Designing a minibinder for fibronectin binding protein A

This site on fibronectin binding protein A, from Bacillota, poses a mixed chemical problem. An exposed strand offers backbone hydrogen bonds and greasy side chains, while the helices and loops around it carry both positive and negative charges. A binder has to cover the greasy surface without stranding a charge.

Target sequence: MILVGKNNKQNDYLTNKLARNQELWFHVKDLPGSHVVIQSTEPDETSIQEAAMIAAYYSKARLSGSVPVDATLVKNVKKPNGSKPGYVIYDNQTTYFTTPDEDTVLKLREA

Starting binder, 80 residues: QSPRRQRRLRKRRIFRRMIRYLRMARTASPAEYRRILRILRRLQRQQRAIEAEEEADEDGADAAEEEEDDEYSFEIIPRN

A model of the two together, with the target as the first chain:
Amino acid sequence: MILVGKNNKQNDYLTNKLARNQELWFHVKDLPGSHVVIQSTEPDETSIQEAAMIAAYYSKARLSGSVPVDATLVKNVKKPNGSKPGYVIYDNQTTYFTTPDEDTVLKLREA
Amino acid sequence: QSPRRQRRLRKRRIFRRMIRYLRMARTASPAEYRRILRILRRLQRQQRAIEAEEEADEDGADAAEEEEDDEYSFEIIPRN
Repeated sequence: MILVGKNNKQNDYLTNKLARNQELWFHVKDLPGSHVVIQSTEPDETSIQEAAMIAAYYSKARLSGSVPVDATLVKNVKKPNGSKPGYVIYDNQTTYFTTPDEDTVLKLREA
Repeated sequence: QSPRRQRRLRKRRIFRRMIRYLRMARTASPAEYRRILRILRRLQRQQRAIEAEEEADEDGADAAEEEEDDEYSFEIIPRN
């Protein structure tokens, strides 16, 4: 399952309460966007590519053609003390370049 | 009880159920996983129906409480 937070409070809960340390976390690079988590410790490459595209779709880069999306393990994602809900810092990322595709996102949501 | 508060309580109950099933899915057998996905899809449809009610009833007085209600929803994209 791919989980998407749709506001700062949902992103905070998803990343800091629900997700487990060994699950993959996705976020668009350097822009506001949803936190995305694959709820699996052994996601296949198709799921990784879909999660990266979904993170790009639910971001300020939704209409761009080659969107950098960072992926890292949840254990590498930290909320600084006193930060706003949904604000995190992270490291050890792999960057995927993807193009948001609304038709694909809508089909995946309805499946 | 106001309609806004009733919708918020329904969304919170649905959210708690979704969290339980998401946690169960991590250790489920393939057959249990498919059953859990059907339940999660049903819960997500119920949540979307409440959100549609909110859009139909929207006015300026409801805006602040809507932010809290949004706290209790995820987008779940099932993957086989």

Every structure and binding outcome here comes from computer prediction, with nothing measured. The starting binder meets the target with two helices, a loop and a short strand that pairs with the target's I2 and V4. Edits are always to the binder, and each mutant is built on and compared with the baseline, the best design so far.

1. Would F15→W + I77→W hurt how this binder sticks to the target? Prediction: No, likely no real effect. In the first helix, W15 rests on target Y13 as F15 does. In the strand, W77 gives up isoleucine's backbone pairing with target I2 and its packing on target I54, L108 and R109. The contacts do not explain why this costs so little. The baseline stays.

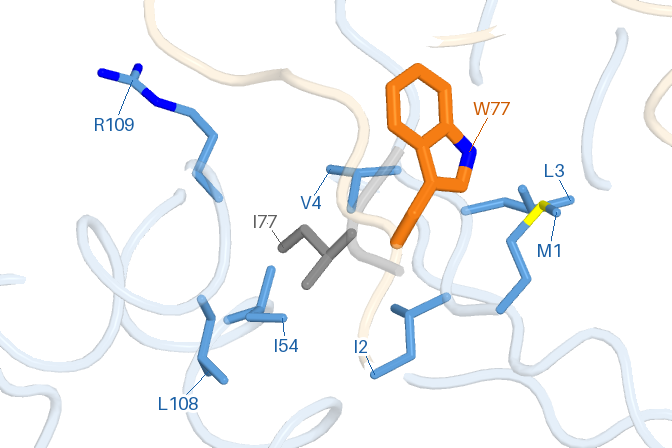
I77→W near target I2, I54, L108 and R109, with the old side chain gray, the new one orange and target residues blue. These views use one predicted model apiece and draw its polar contacts as dashes; the text goes by what most predictions agree on, which may be fewer bonds.

2. Would the binder bind better or worse after L22→V + S73→G? Prediction: Better. The smaller V22, in the first helix, keeps its backbone bond to target Q39 and adds packing on target L18. In the loop, G73 drops serine's hydrogen bonds to target Q10, while the binder's R26 gains one to target Q39. Either edit could be responsible, and both enter the baseline.

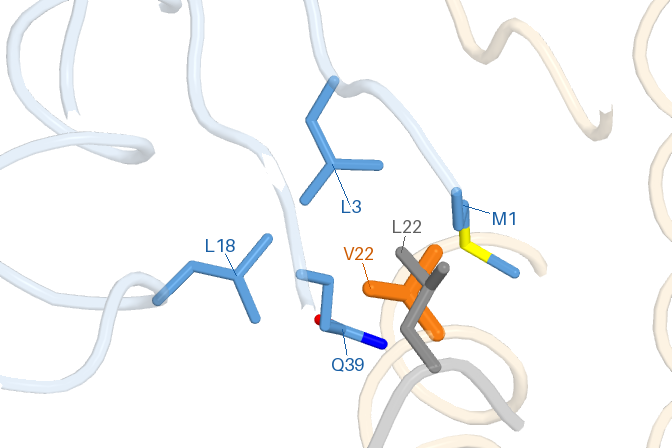
L22→V with target M1, L3, L18 and Q39.

3. What happens to binding if we go with R26→I + I77→L + R79→Y? Prediction: It gets weaker. The mutant has no reliable placement on the target, so its contacts are unknown. In the baseline, R26 in the first helix forms a salt bridge with target E23 and hydrogen bonds to target Q39 and the L18 backbone. Isoleucine's side chain can do none of this, though the edits at I77 and R79, which both touch target L108, may also matter.

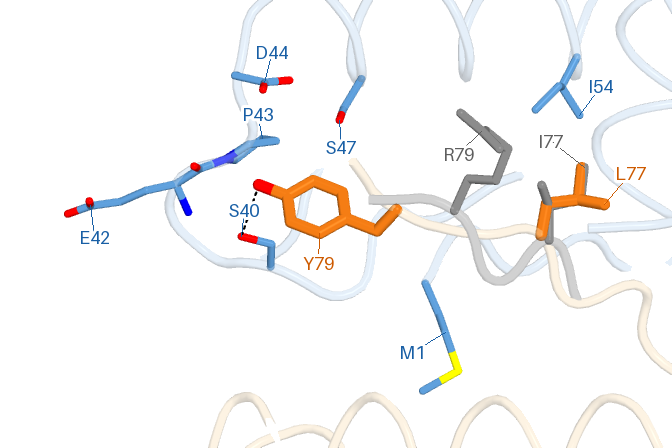
R79→Y and I77→L with target M1, D44, S47 and I54.

4. Would R26→E + I76→K hurt binding? Prediction: Yes, badly. Again the complex cannot be modelled with confidence. Glutamate would put a negative charge near target E23, and lysine would put a charge where the strand's I76 covers target M1 and L3. Either mismatch could explain the loss.

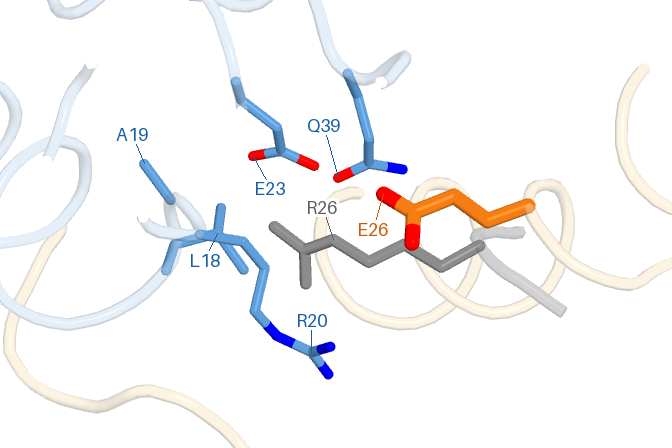
R26→E, laid onto the earlier design's pose, with target L18, R20, E23 and Q39.

5. Would the binder do better or worse after A25→Y? Prediction: Worse, apparently. A25, in the first helix, only grazes target M1 and Q39. A tyrosine ring may be too big for that gap, but the mutant's position is too uncertain to tell.

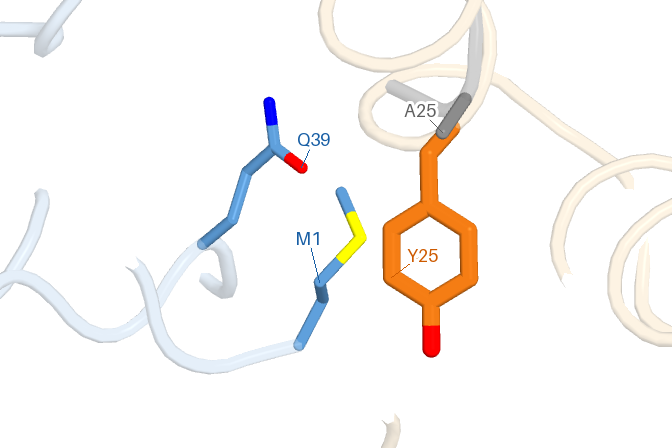
A25→Y beside target M1 and Q39.

6. What happens to binding with P78→F? Prediction: It improves greatly. Just past the strand, proline hardly reaches target L108, R109 and A111, whereas phenylalanine settles on target M1, a good partner for an aromatic ring. The binder also shifts: its L37 meets target M1, its R48 bonds to the backbone of target R109, and its E51 pairs with target K6, although V22 leaves target M1 and L3. The gain probably reflects both the ring and the new seating. F78 joins the baseline.

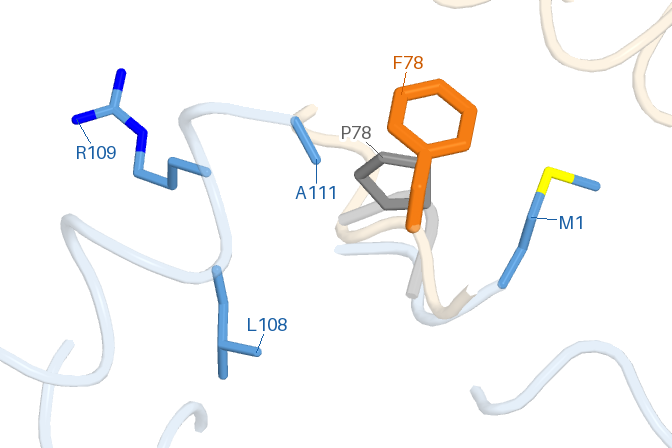
P78→F with target M1, L108, R109 and A111.

7. Would Q47→H + E71→P hurt how the binder sticks? Prediction: No, it should help, actually. Position 47, in the second helix, makes no lasting target contact either way. In the loop, P71 keeps glutamate's packing on target K9 but leaves target Y13. Nearby, the binder's D69 gains contact with target K9, and its D70 a backbone bond to target Q10. Proline may steady the loop, though it is not tested alone. Both edits are kept.

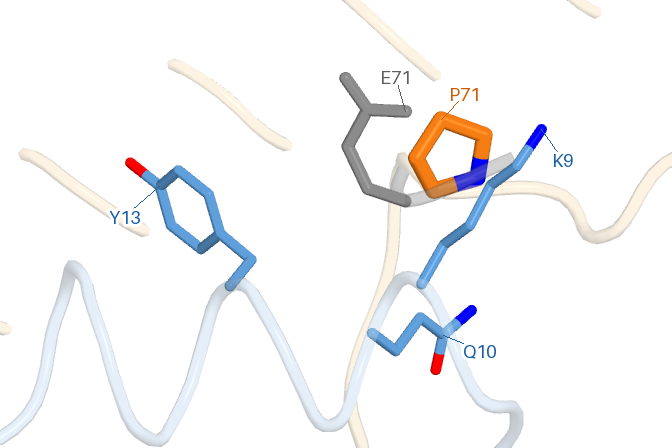
E71→P with target K9, Q10 and Y13.

8. Would binding be better or worse after D70→L? Prediction: Far worse. The backbone of loop residue D70 bonds to target N7 and Q10, while L70 holds no lasting contact. The binder's D69 and E51 also let go of target K9 and K6. Aspartate may support the loop's shape, or suit the nearby lysines.

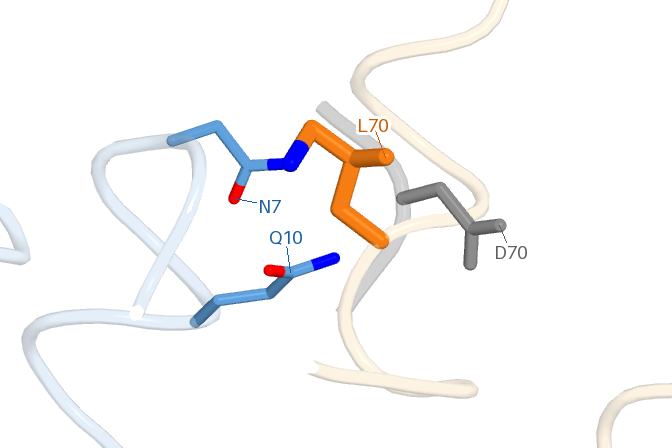
D70→L with target N7 and Q10.

9. What happens if we go with R16→E + I19→V + D70→L? Prediction: Binding gets weaker. In the first helix, position 16 stays clear of the target, and V19 touches target Y13 as I19 does. L70 again loses the bonds to target N7 and Q10, making it the likely cause. The contacts leave it unclear why the drop is milder than with D70→L alone.

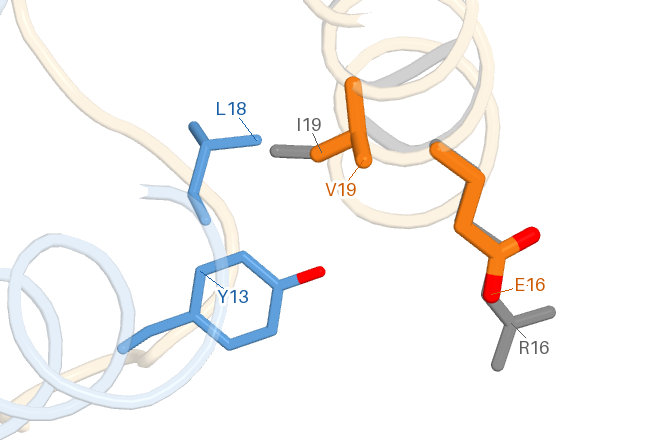
I19→V and R16→E with target Y13 and L18.

10. Would R23→E + F74→Q hurt binding? Prediction: Yes, severely. In the first helix, the new glutamate turns a like-charge approach to target R20 into a salt bridge. In the loop, however, glutamine abandons phenylalanine's packing on target L3 and L18. Losing that greasy contact plausibly outweighs the better charge match.

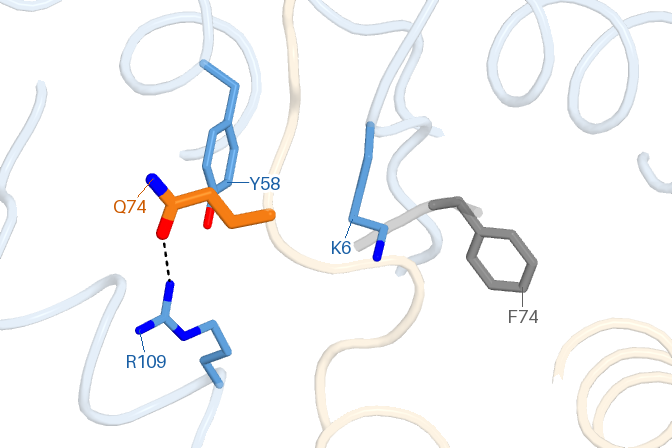
F74→Q, with the old binder laid onto the new pose, near target K6, Y58 and R109.

11. Would the binder fare better or worse after I50→V + D62→T + D70→L? Prediction: Much worse. Positions 50, in the second helix, and 62, in the loop, have no stable target contact before or after. L70 once more loses the bonds to target N7 and Q10, and the binder's F78 leaves target M1. D70→L is the main suspect, since it does similar harm alone.

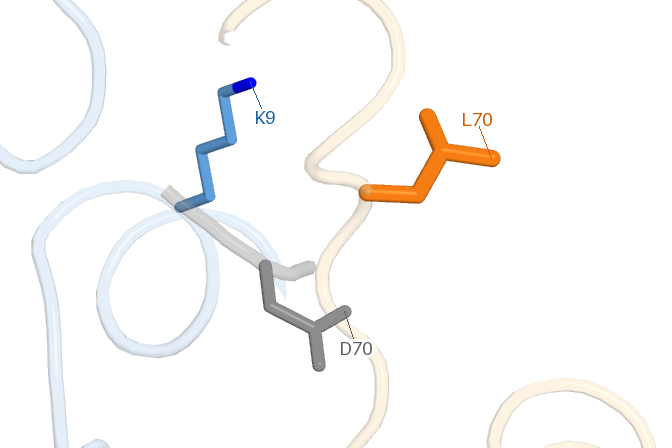
D70→L, with the old binder laid onto the new pose, near target K9.

12. What happens to binding with E51→W? Prediction: It weakens sharply. E51, in the second helix, forms a salt bridge with target K6, whereas tryptophan merely brushes target Q10. The binder's D70 also loses its bond to target Q10. This position seems to need charge more than bulk.

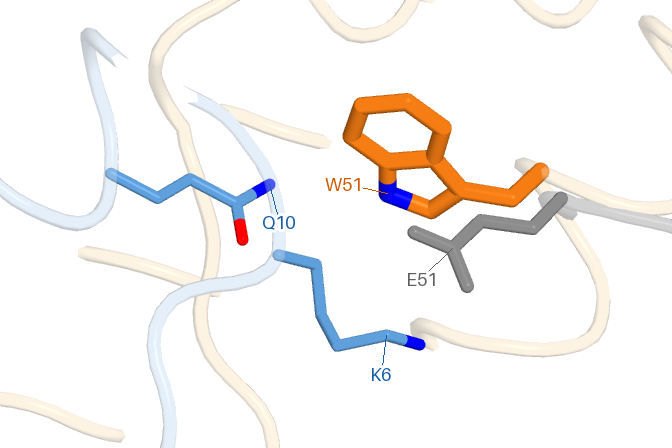
E51→W with target K6 and Q10.

13. Would F74→Q + I76→F hurt how the binder sticks? Prediction: Yes, a great deal. Q74 leaves target L3 and L18 for packing and a backbone bond at target Q10. In the strand, F76 keeps target L3 but loses target M1. The new polar contact appears to be poor payment for the lost hydrophobic cover, though the edits cannot be separated.

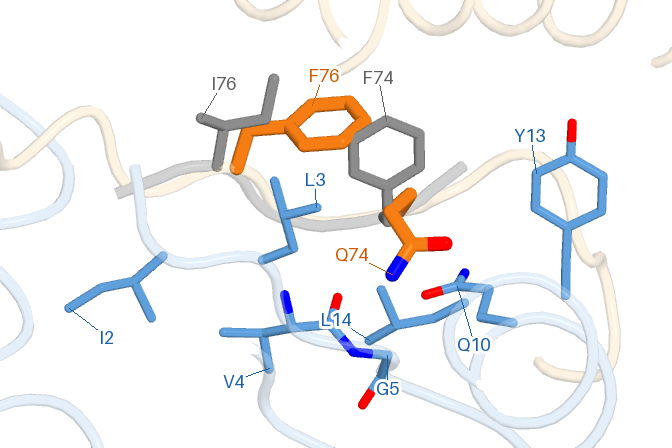
F74→Q and I76→F with target I2, L3, Q10 and Y13.

14. Would binding be better or worse after R26→D + D69→Q? Prediction: Far worse. D26 gains a salt bridge with target R20, but sits near the like charge of target E23 and loses arginine's bonds to target L18 and Q39. In the loop, Q69 still lies against target N7 and K9. The larger disruption at position 26 makes it the likelier cause.

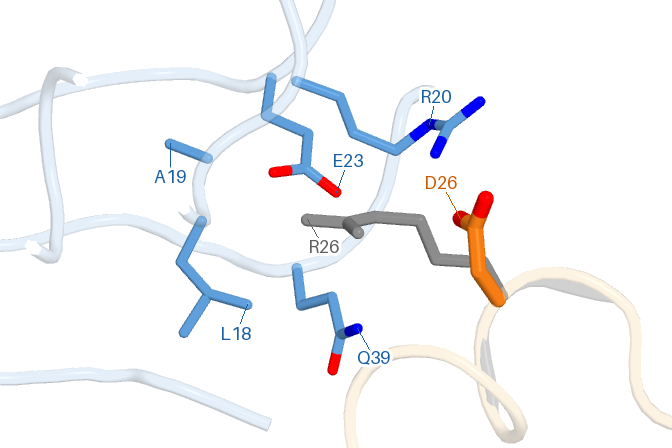
R26→D with target L18, R20, E23 and Q39.

15. What happens if we go with V22→N + I77→Y? Prediction: Binding gets much weaker. N22 adds a hydrogen bond to target Q39 but stops packing on target L18, and the binder's R26 loses its own bond to Q39. Y77 keeps the strand pairing, extends its packing to target I2, V4, Y58 and V105, and hydrogen bonds to Y58. These extra contacts do not rescue the mutant, perhaps because asparagine is too polar for position 22.

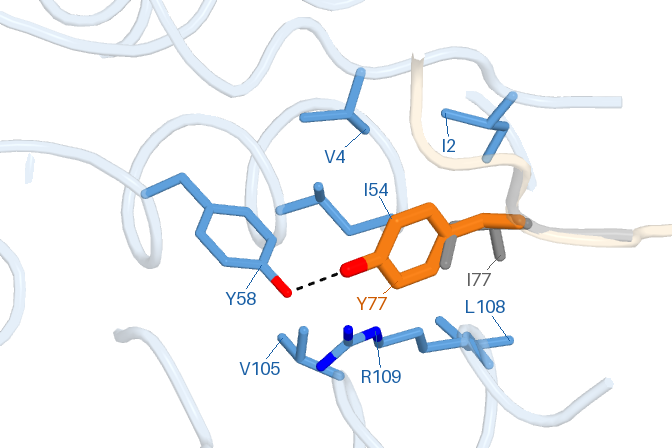
I77→Y with target I2, V4, I54, Y58, V105 and L108.

16. Would R48→E hurt binding? Prediction: Yes, heavily. Despite their like charges, R48 in the second helix lies along target R109 and bonds to its backbone. Glutamate scarcely reaches R109, and the binder's D69 and D70 lose contacts too. Arginine's length and hydrogen bond donors seem to matter more than the repulsion.

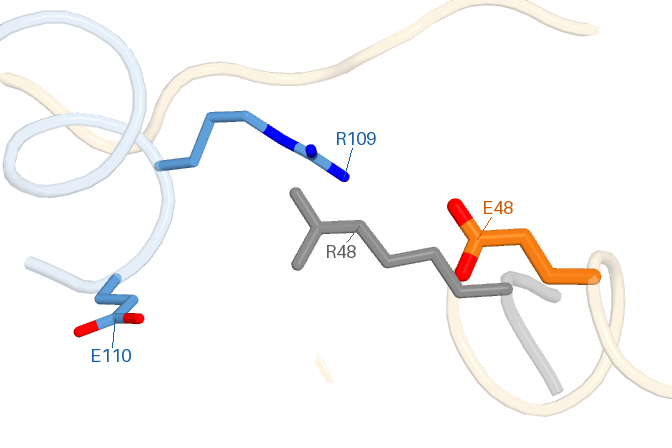
R48→E with target R109 and E110.

17. Would the binder do better or worse after D70→K? Prediction: Much worse. Like leucine, lysine loses the backbone bonds to target N7 and Q10, and the binder's D69 slips off target K9. That both a greasy and a positive side chain fare badly suggests the loop depends on aspartate's size or charge.

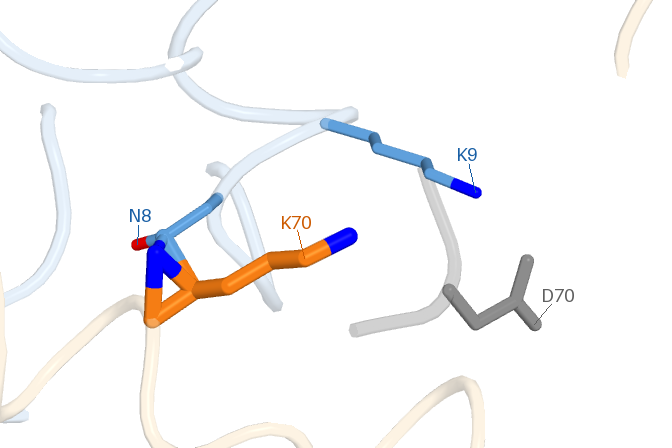
D70→K, with the old binder laid onto the new pose, near target N8 and K9.

18. What happens to binding with Q6→R + I19→V + A63→P? Prediction: It improves. V19 keeps isoleucine's contact with target Y13, while positions 6, in the first helix, and 63, in the loop, remain off the interface. Proline might stiffen the loop, but the contacts offer no explanation. All three edits go into the baseline.

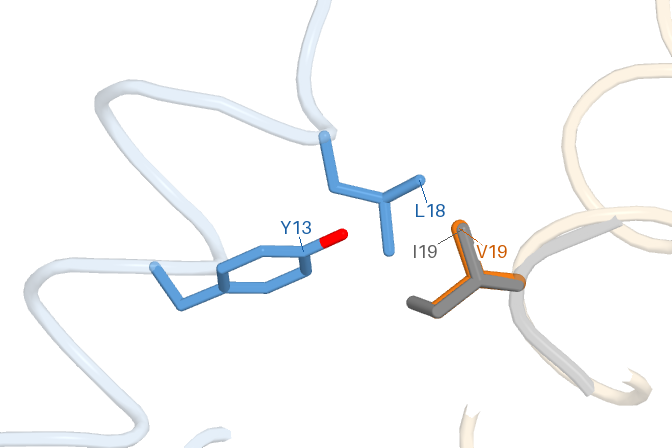
I19→V with target Y13 and L18.

19. Would R23→Q + R26→A + P71→L hurt binding? Prediction: Yes, substantially. Q23 removes a like charge near target R20 and touches target L18. A26 still touches target R20 but loses arginine's links to target L18, E23 and Q39. L71 stays on target K9, while the binder's E68 and D69 come away from it. Both the missing arginine and a looser loop may contribute.

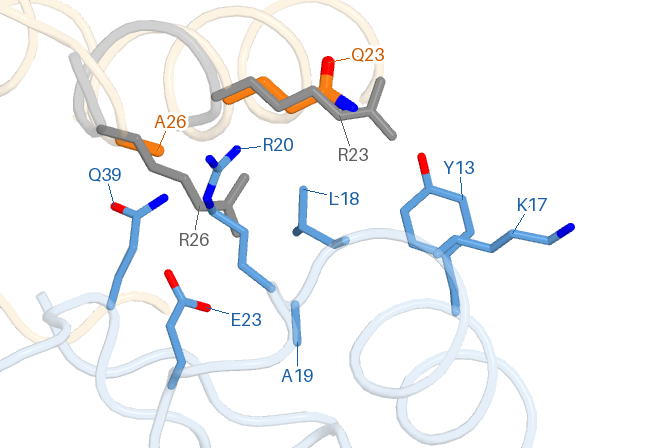
R26→A and R23→Q with target L18, R20, E23 and Q39.

The best design overall is mutant 18, which carries Q6→R + I19→V + L22→V + Q47→H + A63→P + E71→P + S73→G + P78→F. It is predicted to bind far better than the start, with a confidently modelled interface.

Final binder: QSPRRRRRLRKRRIFRRMVRYVRMARTASPAEYRRILRILRRLQRQHRAIEAEEEADEDGADPAEEEEDDPYGFEIIFRN

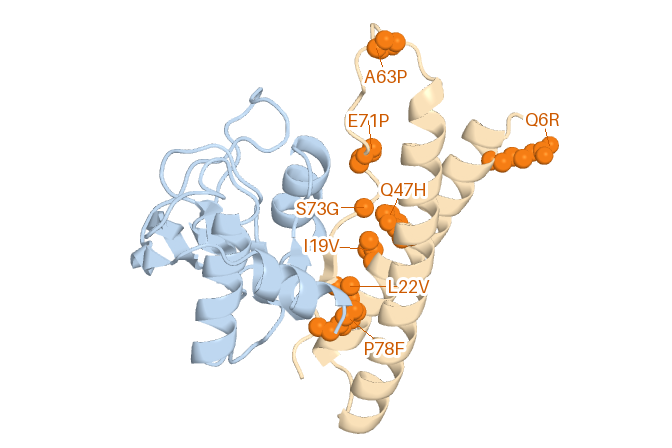
The final complex, with the target pale blue, the binder pale orange and side chains that differ from the start as orange spheres.

For this target, the predictions favor a binder strand paired with target I2 and V4 and surrounded by hydrophobic side chains. The binder's F74, I76 and F78 cover target M1, L3 and L18, helped by V22, L37 and L40, while F15 and V19 rest on target Y13. The clearest single gain comes from phenylalanine at 78.

Around that core, they favor aspartate at binder position 70 near target N7 and Q10, glutamate at 51 facing target K6, and arginine at 48 along target R109, each supported by a lone edit. Arginine at 26, reaching target L18, E23 and Q39, also looks important, though it is only ever changed alongside other residues.

The predictions argue against tyrosine at binder position 25 and, less directly, against polar replacements at 22, 74 and 76. They also discourage reversing a charge just because a like charge is nearby, since that side chain may be providing packing and hydrogen bonds as well.